# Tuning a minibinder against a DUF4252 domain-containing protein

A tryptophan sits in a loop of this DUF4252 domain-containing protein, beside hydrophobic strands that an 81-residue minibinder is modelled to cover. Every structure and outcome here comes from computer prediction, with nothing measured at the bench.

Target sequence, possibly a single domain: MKKLLLLLFLIPASLLASGKKTPPAAVSFHMEGSAAEAPKFARKVNTLAGERYFRKVPEISSKDIVAFSPFPASDDRTYGIVFKLNPQASRRLQAATTMNTDKLLLALVNGQALGVVRIDKPVTDGLLVIWSGVQLKEIKLYDQIAPRIGEDQKAWKKRLKEEKKKK

Starting binder: NKLLEADEVLFNLVKEKVKKDKLILSEQNKKSRKKIGKFVKKKAKKYNDKVYKLALKQFEFADKIYDNHSLKQDPDLIKIQ

Structure prediction before any mutation:
């Protein structure tokens, strides 16, 4: 008993933190909720248009994303980004956007706000768009979670392999 | 990183055309988007490899997204803490 506890005590914490890779971006999309849902089910966010509340359980997350494409943003300084969803997630998004017309969707990357969009009409094409605020260096984080739209799966995996060899 | 370099080159071509012709890249300004697209496509022809073709396809796809997408940019909501 004492010797087993001493062995567990002697195991350095560095063995638990032995990750060798940069973790992929954790992307999530959160539907606007109400003040009545906070703080348990929604988070308060301050915006230029006042206080808004976003549901903590995301509508869409990284696992739902099958491809992405960066594009030049209108601010002439950053990128926008579009995410293509798998069929099941696309149907879920269409239902959610149908029921929540005029509501906001908040995009988070690794817990930080990436951007906000307003639902003008139901999303029927399985595409989620954030119009600006993506930096060039951040695009390589998204390359770790999905291929580019129109890129072959094998070509994407080959690119990731080649990037790992440089490190 | 070749694909990321291609993205940056195409982005800088957009920036160049916008500045040169004082254009507005926006959902509402389809004429400006077409001028930018023609310029970028013409300049990209000198890059004849798979990487640049993929990056150009990304740019051309973006023009479709700018055209009446279901999710709208809302300028009043840009700053989130």
């Amino acid at each position: 008993m004492k010797k087993l506890l001493l062995l567990l005590f002697l195991i350095p914490a560095s063995l638990l933190a032995s990750g060798k890779k940069t973790p992929p971006a954790a992307v999530s999309f959160h539907m606007e909720g109400s003040a009545a849902e906070a703080p348990k089910f929604a988070r308060k966010v301050n915006t230029l248009a006042g206080e808004r509340y976003f549901r903590k359980v995301p509508e869409i997350s990284s696992k739902d994303i099958v491809a992405f494409s960066p594009f030049p943003a209108s601010d002439d300084r950053t990128y926008g980004i579009v995410f293509k969803l798998n069929p099941q997630a696309s149907r879920r998004l269409q239902a959610a956007t149908t029921m929540n017309t005029d509501k906001l969707l908040l995009a988070l990357v690794n817990g930080q706000a990436l951007g906000v969009v307003r639902i003008d009409k139901p999303v029927t094409d399985g595409l989620l768009v954030i119009w600006s605020g993506v930096q060039l260096k951040e695009i390589k984080l998204y390359d770790q979670i999905a291929p580019r739209i129109g890129e072959d799966q094998k070509a994407w995996k080959k690119r990731l392999k080649e990037e790992k060899k440089k490190k | 990183n070749k694909l990321l370099e291609a993205d940056e080159v195409l982005f800088n071509l957009v920036k160049e055309k916008v500045k040169k012709d004082k254009l507005i890249l926006s959902e509402q300004n389809k004429k400006s988007r077409k001028k930018i697209g023609k310029f970028v496509k013409k300049k990209a022809k000198k890059y004849n490899d798979k990487v640049y073709k993929l990056a150009l396809k990304q740019f051309e796809f973006a023009d479709k997204i700018y055209d009446n997408h279901s999710l709208k940019q809302d300028p009043d909501l840009i700053k989130i803490q």

Each trial changes the reference, meaning the best design so far, which at first is the starting binder.

## E to F at position 27, P to I at position 75, D to E at position 76

Binder loop residues E27 and P75 make no steady contact, while binder D76 grazes target L48 and A49. How would this variant fare against the reference?

Likely worse, so the reference stays. F27 finds no partner, I75 only brushes target V116 and S132, and E76 grazes target L48. These faint contacts do not explain the loss.

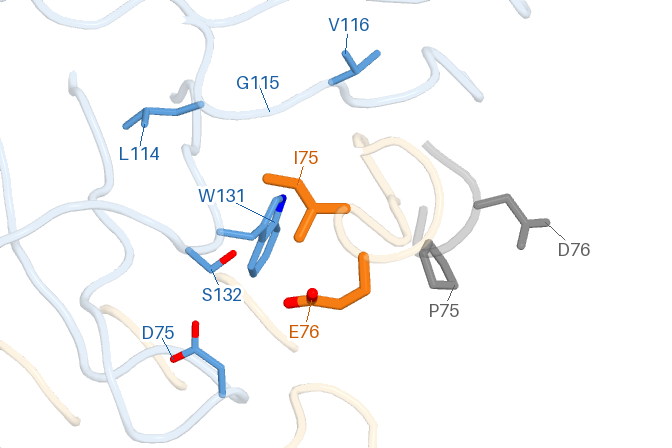
D to E at position 76 and P to I at position 75 near target V116, W131 and S132, with the old binder overlaid on the new pose (old side chains gray, new orange, target blue). Dashes in these pictures mark polar contacts in a single prediction; the discussion ignores those that don't recur across predictions.

## V to R at position 18, Q to N at position 73

Binder V18, in helix 1, hardly reaches target D76, and loop residue Q73 rests on target W131. Do these changes help, hurt or neither?

They are predicted to help, and both enter the reference. R18 forms a salt bridge with target D76 and a hydrogen bond to the target S74 backbone, while N73 stays on the tryptophan. The long, positive arginine plausibly suits this acidic loop, though neither change is tested alone.

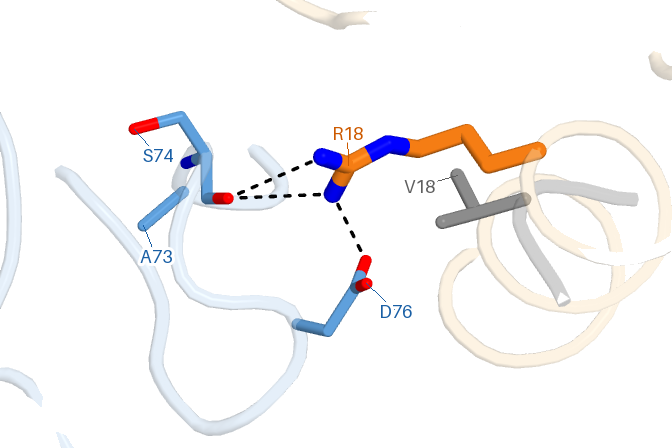
V to R at position 18, beside target A73, S74 and D76.

## L to E at position 3, D to Y at position 7, F to M at position 59

In binder helix 1, L3 lies against target R148 and R159, while D7 pairs with R148's charge. F59, in helix 3, touches target P72. What happens to binding?

It is predicted to deteriorate sharply, and the changes are dropped. E3 pairs with both arginines but approaches acidic target D143 and E163. Y7 trades its salt bridge for a hydrogen bond and packing, and M59 still meets target P72. Repulsion and the lost charge at position 7 may both contribute.

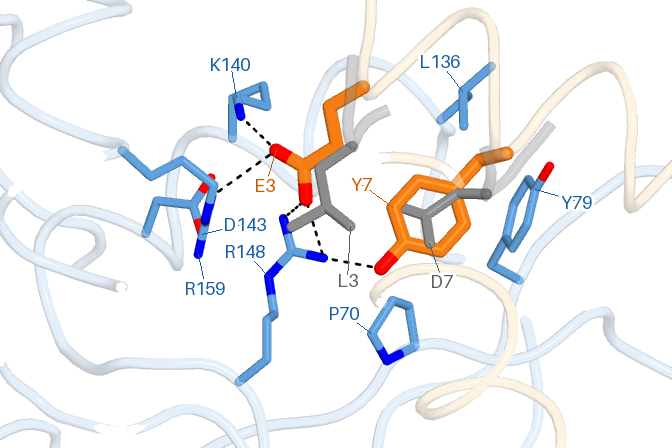
L to E at position 3 and D to Y at position 7, near target D143, R148 and R159.

## Q to W at position 58, K to Q at position 72, I to L at position 80

Binder Q58, in helix 3, hydrogen-bonds to target S69 and the I149 backbone. In the binder's tail, K72 pairs backbones with target R118, and I80 skims target A113. Does the set favour binding?

The prediction is about level, leaving the reference in place. W58 loses the hydrogen bonds, suggesting they are dispensable. Q72 keeps the backbone pairing, which needs no particular side chain, and L80 settles against target A113.

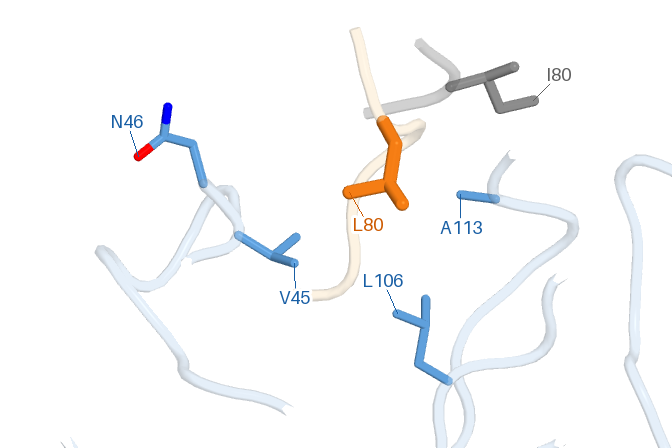
I to L at position 80, near target V45, L106 and A113.

## F to D at position 11, V to F at position 14, F to R at position 59

Binder F11 nestles among target P72, D76, R77, T78 and Y79, and binder V14 and F59 also touch that proline. Is the variant likely to be stickier?

No, it is predicted to be far less sticky and is discarded. It cannot be placed on the target with confidence. Swapping two aromatic rings for charges while enlarging position 14 probably disrupts a hydrophobic cluster, though the blame cannot be divided.

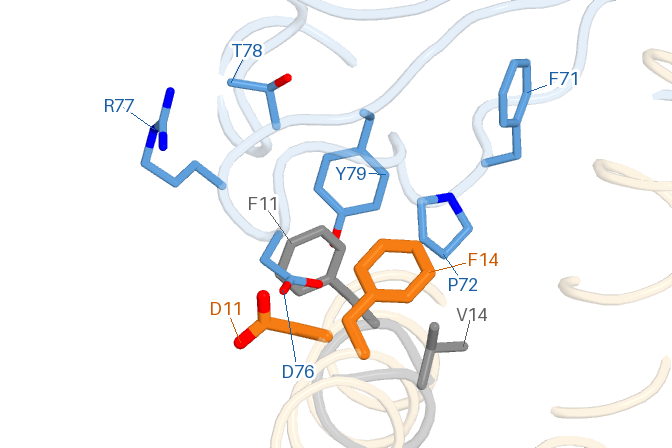
F to D at position 11 and V to F at position 14, overlaid on the earlier pose near target P72, R77 and Y79.

## N to Y at position 1, K to S at position 72, N to K at position 73

Binder N1 hydrogen-bonds to target E163, K72 lies along target R118 and D120, and N73 touches target W131. Would you expect these changes to favour or disfavour binding?

The prediction disfavours them, so none is kept. Y1 reaches target E163 through its backbone, while S72 and K73 add hydrogen bonds to target D120 and S74, respectively. Lost lysine packing at position 72 may matter, but the contacts give no clear cause.

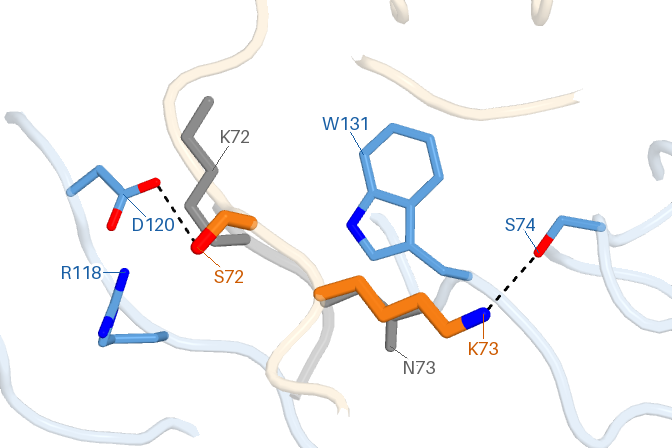
K to S at position 72 and N to K at position 73, with target S74, R118, D120 and W131.

## E to F at position 27, I to K at position 78

Binder E27 has no stable partner, and I78, in the tail, leans on target V116. How would this pair compare with the reference?

Likely on par, and the reference stands. F27 now meets target P72, while K78 leaves target V116 and just reaches S132. One hydrophobic contact may offset the other, or neither may count for much.

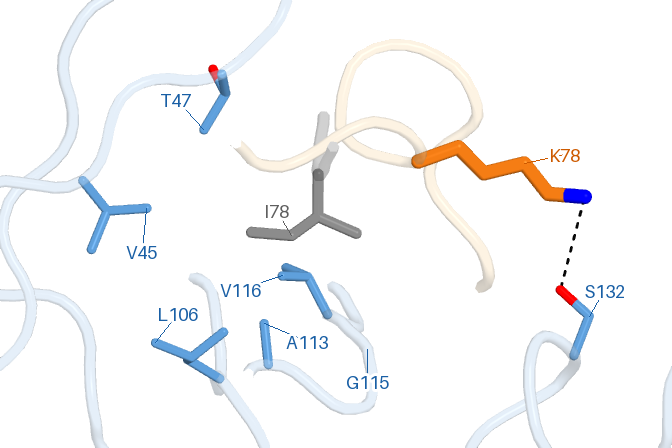
I to K at position 78, near target V116 and S132.

## E to F at position 27, Q to N at position 58, A to I at position 62

Binder E27 is still unengaged. In helix 3, Q58 bonds to target S69 and I149, and A62 faces target F71. Is this set helpful, harmful or neutral?

It is predicted to be helpful, and all three changes carry forward. F27 lightly touches target P72 and S74, N58 loses steady contact, and I62 lies against target F71. The larger isoleucine may fill that hydrophobic surface better, although its share is not isolated.

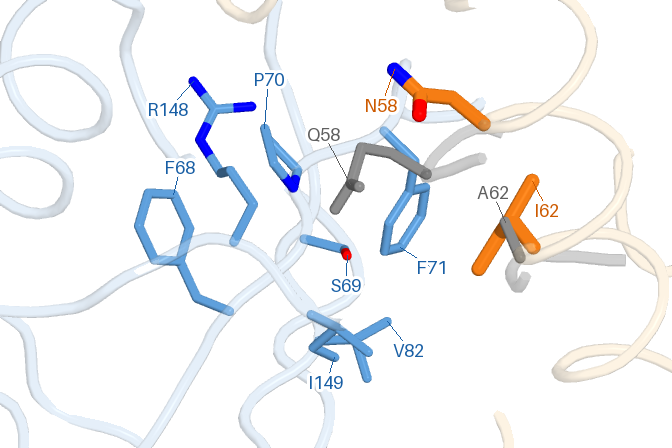
Q to N at position 58 and A to I at position 62, near target S69, F71 and I149.

## L to A at position 3, D to S at position 7, E to Q at position 8

Binder L3 contacts target R148 and R159, D7 forms a salt bridge with R148, and E8 rests on target L136. What becomes of binding?

It probably stays level, and the reference is unchanged. A3 still touches both arginines, S7 hydrogen-bonds to target R148, and Q8 remains on target L136. Small or neutral residues seem able to preserve these contacts here.

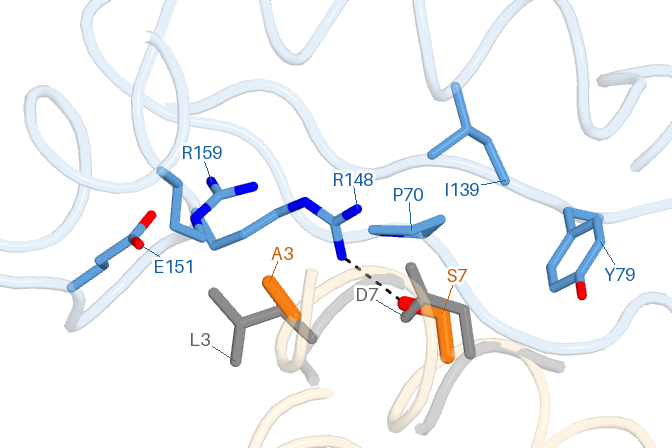
L to A at position 3 and D to S at position 7, near target R148 and R159.

## R to I at position 18, I to A at position 62, N to Q at position 73

Binder R18 engages target S74 and D76, I62 meets target F71, and N73 meets target W131. Which way do these changes push binding?

Neither way, the prediction suggests, so the reference holds. I18 loses the salt bridge, while A62 and Q73 keep their partners. Binder I65 gains contact with target V82 and V129, perhaps compensating. Neither R18 nor I62 appears indispensable.

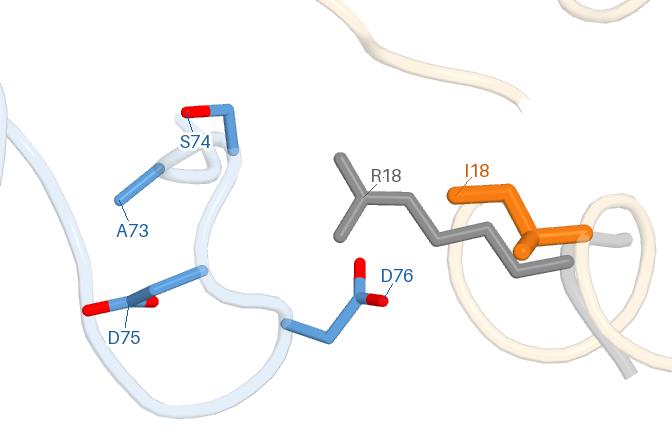
R to I at position 18, beside target S74 and D76.

## R to I at position 18, F to P at position 27, N to E at position 73

Binder R18 pairs with target D76, F27 brushes target P72 and S74, and N73 lies on target W131. Should this binder be stickier?

No, it is expected to be much less sticky and is set aside. I18 again gives up the salt bridge, P27 touches target S74, and E73 adds a hydrogen bond to target S132. Since I18 was just tolerated, suspicion falls on proline constraining the loop or the new negative charge beside the tryptophan.

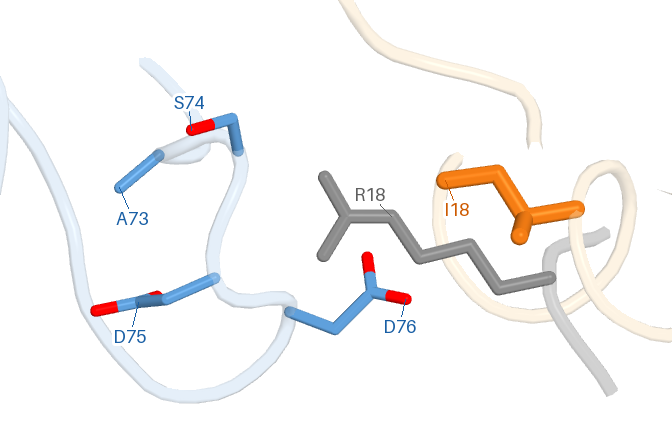
R to I at position 18, with target A73, S74, D75 and D76.

## Y to L at position 66, D to E at position 76, I to K at position 78

Binder Y66, in helix 3, touches target W131. In the tail, D76 grazes target L48 and A49, and I78 grazes target V116 and S132. Are these changes favourable or unfavourable?

They are predicted to favour binding, and this becomes the reference. L66 fits against target F71, V129 and W131, while E76 and K78 remain peripheral. Both tail changes appeared earlier without a gain, so leucine's fit in this hydrophobic patch is the likeliest explanation, though unproven.

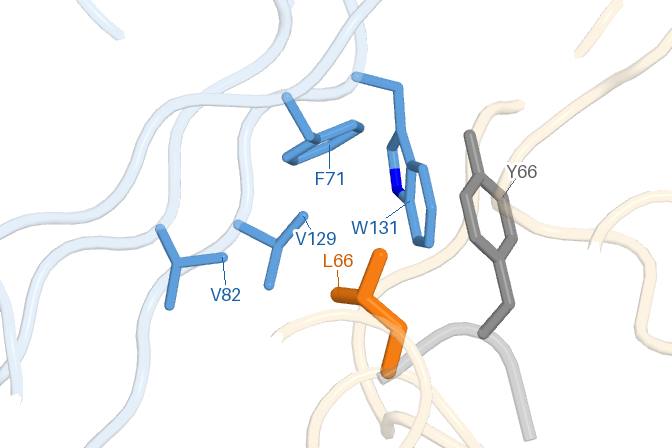
Y to L at position 66, among target F71, V82, V129 and W131.

## D to E at position 7, R to M at position 18

Binder D7 and R18 form salt bridges with target R148 and D76, respectively. How would the variant rank beside the reference?

Likely lower, so it is not kept. E7 preserves its bridge, but M18 cannot form one. Binder L3 and L4 also change partners, so the longer acid may displace helix 1, compounding the lost charge pair.

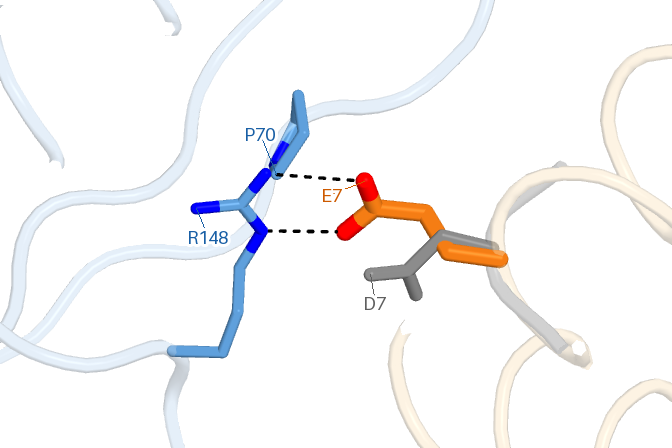
D to E at position 7 near target P70 and R148, with the old binder overlaid on the new pose.

## R to M at position 18, F to P at position 27, I to A at position 62

Binder R18 pairs with target D76, F27 now covers target F71 and P72, and I62 also meets F71. Does this trio help or hurt?

It is predicted to hurt badly and is dropped. M18 hardly touches target D76, P27 shifts to target W131, and A62 stays on target F71. Both variants with P27 fall steeply, which implicates the proline, although both also lack R18.

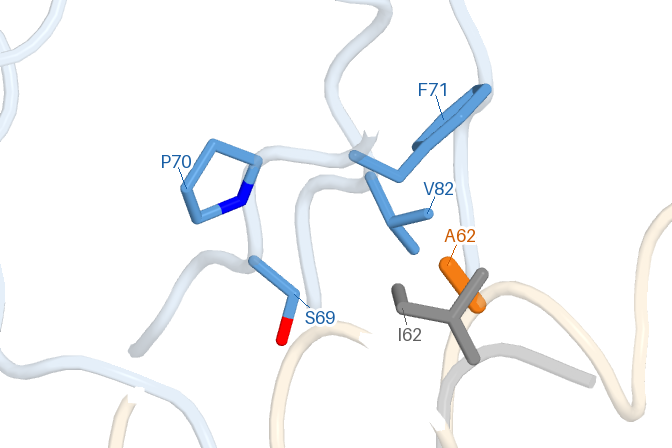
I to A at position 62, near target P70, F71 and V82.

## D to S at position 7, Q to L at position 28, N to E at position 73

Binder D7 pairs with target R148, while loop residues Q28 and N73 both touch target W131. How does binding respond?

It probably weakens, and the reference remains. S7 hydrogen-bonds to target R148, and L28 and E73 stay on the tryptophan, but binder S70 loses its backbone pairing with target D120. S7 was tolerated earlier and E73 accompanies a second loss, so that acid may unsettle the tail.

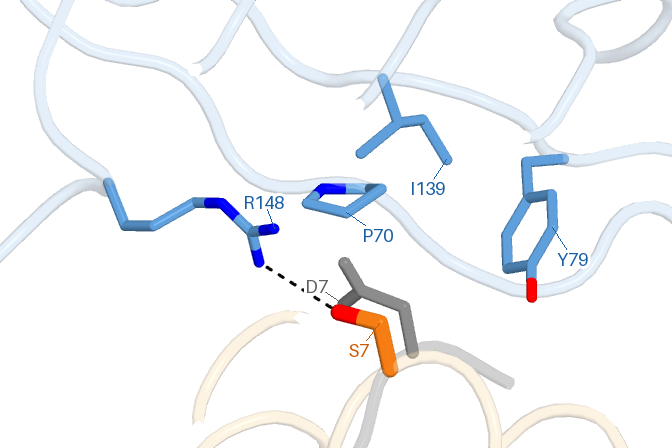
D to S at position 7, near target P70, Y79 and R148.

## L to R at position 3, L to F at position 4, L to F at position 71

Binder L3 lies against target R148 and R159, and L4 against target L136 and K140. L71 sits among target V117, I119, V123 and L128, its backbone bonded to target W131. Do these changes favour binding?

They are predicted to disfavour it and are not adopted. R3 pairs with target D143 and E151 but crowds the positive arginines, and F4 leaves target L136. F71 reaches further, to target T97 and L105, yet loses the backbone bond. Repulsion and excess bulk are both plausible causes.

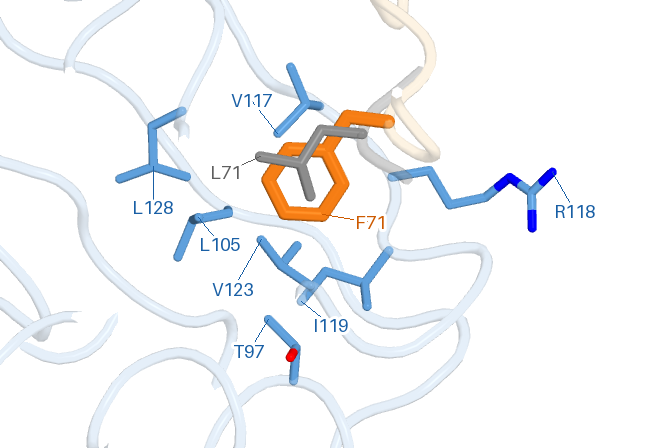
L to F at position 71, among target L105, V117, I119, V123 and L128.

## The resulting binder

The best design is the one that introduced L66: NKLLEADEVLFNLVKEKRKKDKLILSFQNKKSRKKIGKFVKKKAKKYNDKVYKLALKNFEFIDKILDNHSLKNDPELKKIQ

It carries R18, F27, N58, I62, L66, N73, E76 and K78, and is predicted to bind far better than the starting binder, with a confidently modelled interface.

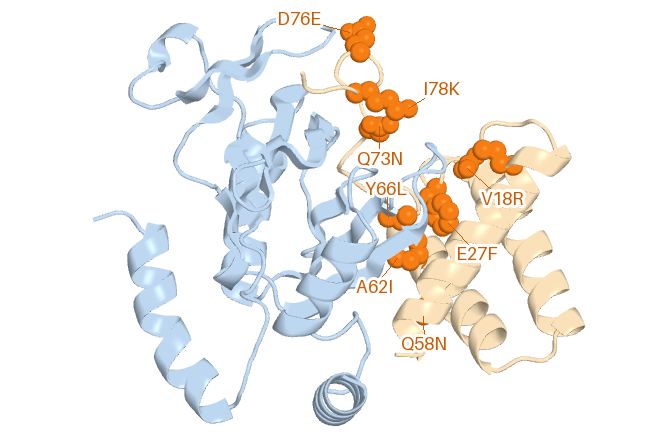
The whole complex, with the target pale blue, the binder pale orange and side chains that differ from the start as orange spheres.

## What this target wants

The predictions favour hydrophobic cover over target F71, P72, V129 and W131, supplied by binder F11, V14, F27, I62 and L66. They also favour a tail that runs along target R118 to D120, pairing backbones through binder S70 and K72 and tucking L71 into the neighbouring pocket.

At the edges, the preferred design pairs binder D7 with target R148 and binder R18 with target D76, though each can be replaced in some combinations. Position 58 seems not to need its hydrogen bonds, and position 73 does best with a neutral amide.

Because the changes came in groups, the warnings are inferences. The predictions argue against charges at binder positions 11, 59 and 73, either charge at position 3 amid the target's mixed acids and bases, proline at position 27, and extra bulk at positions 4, 7, 14 and 71.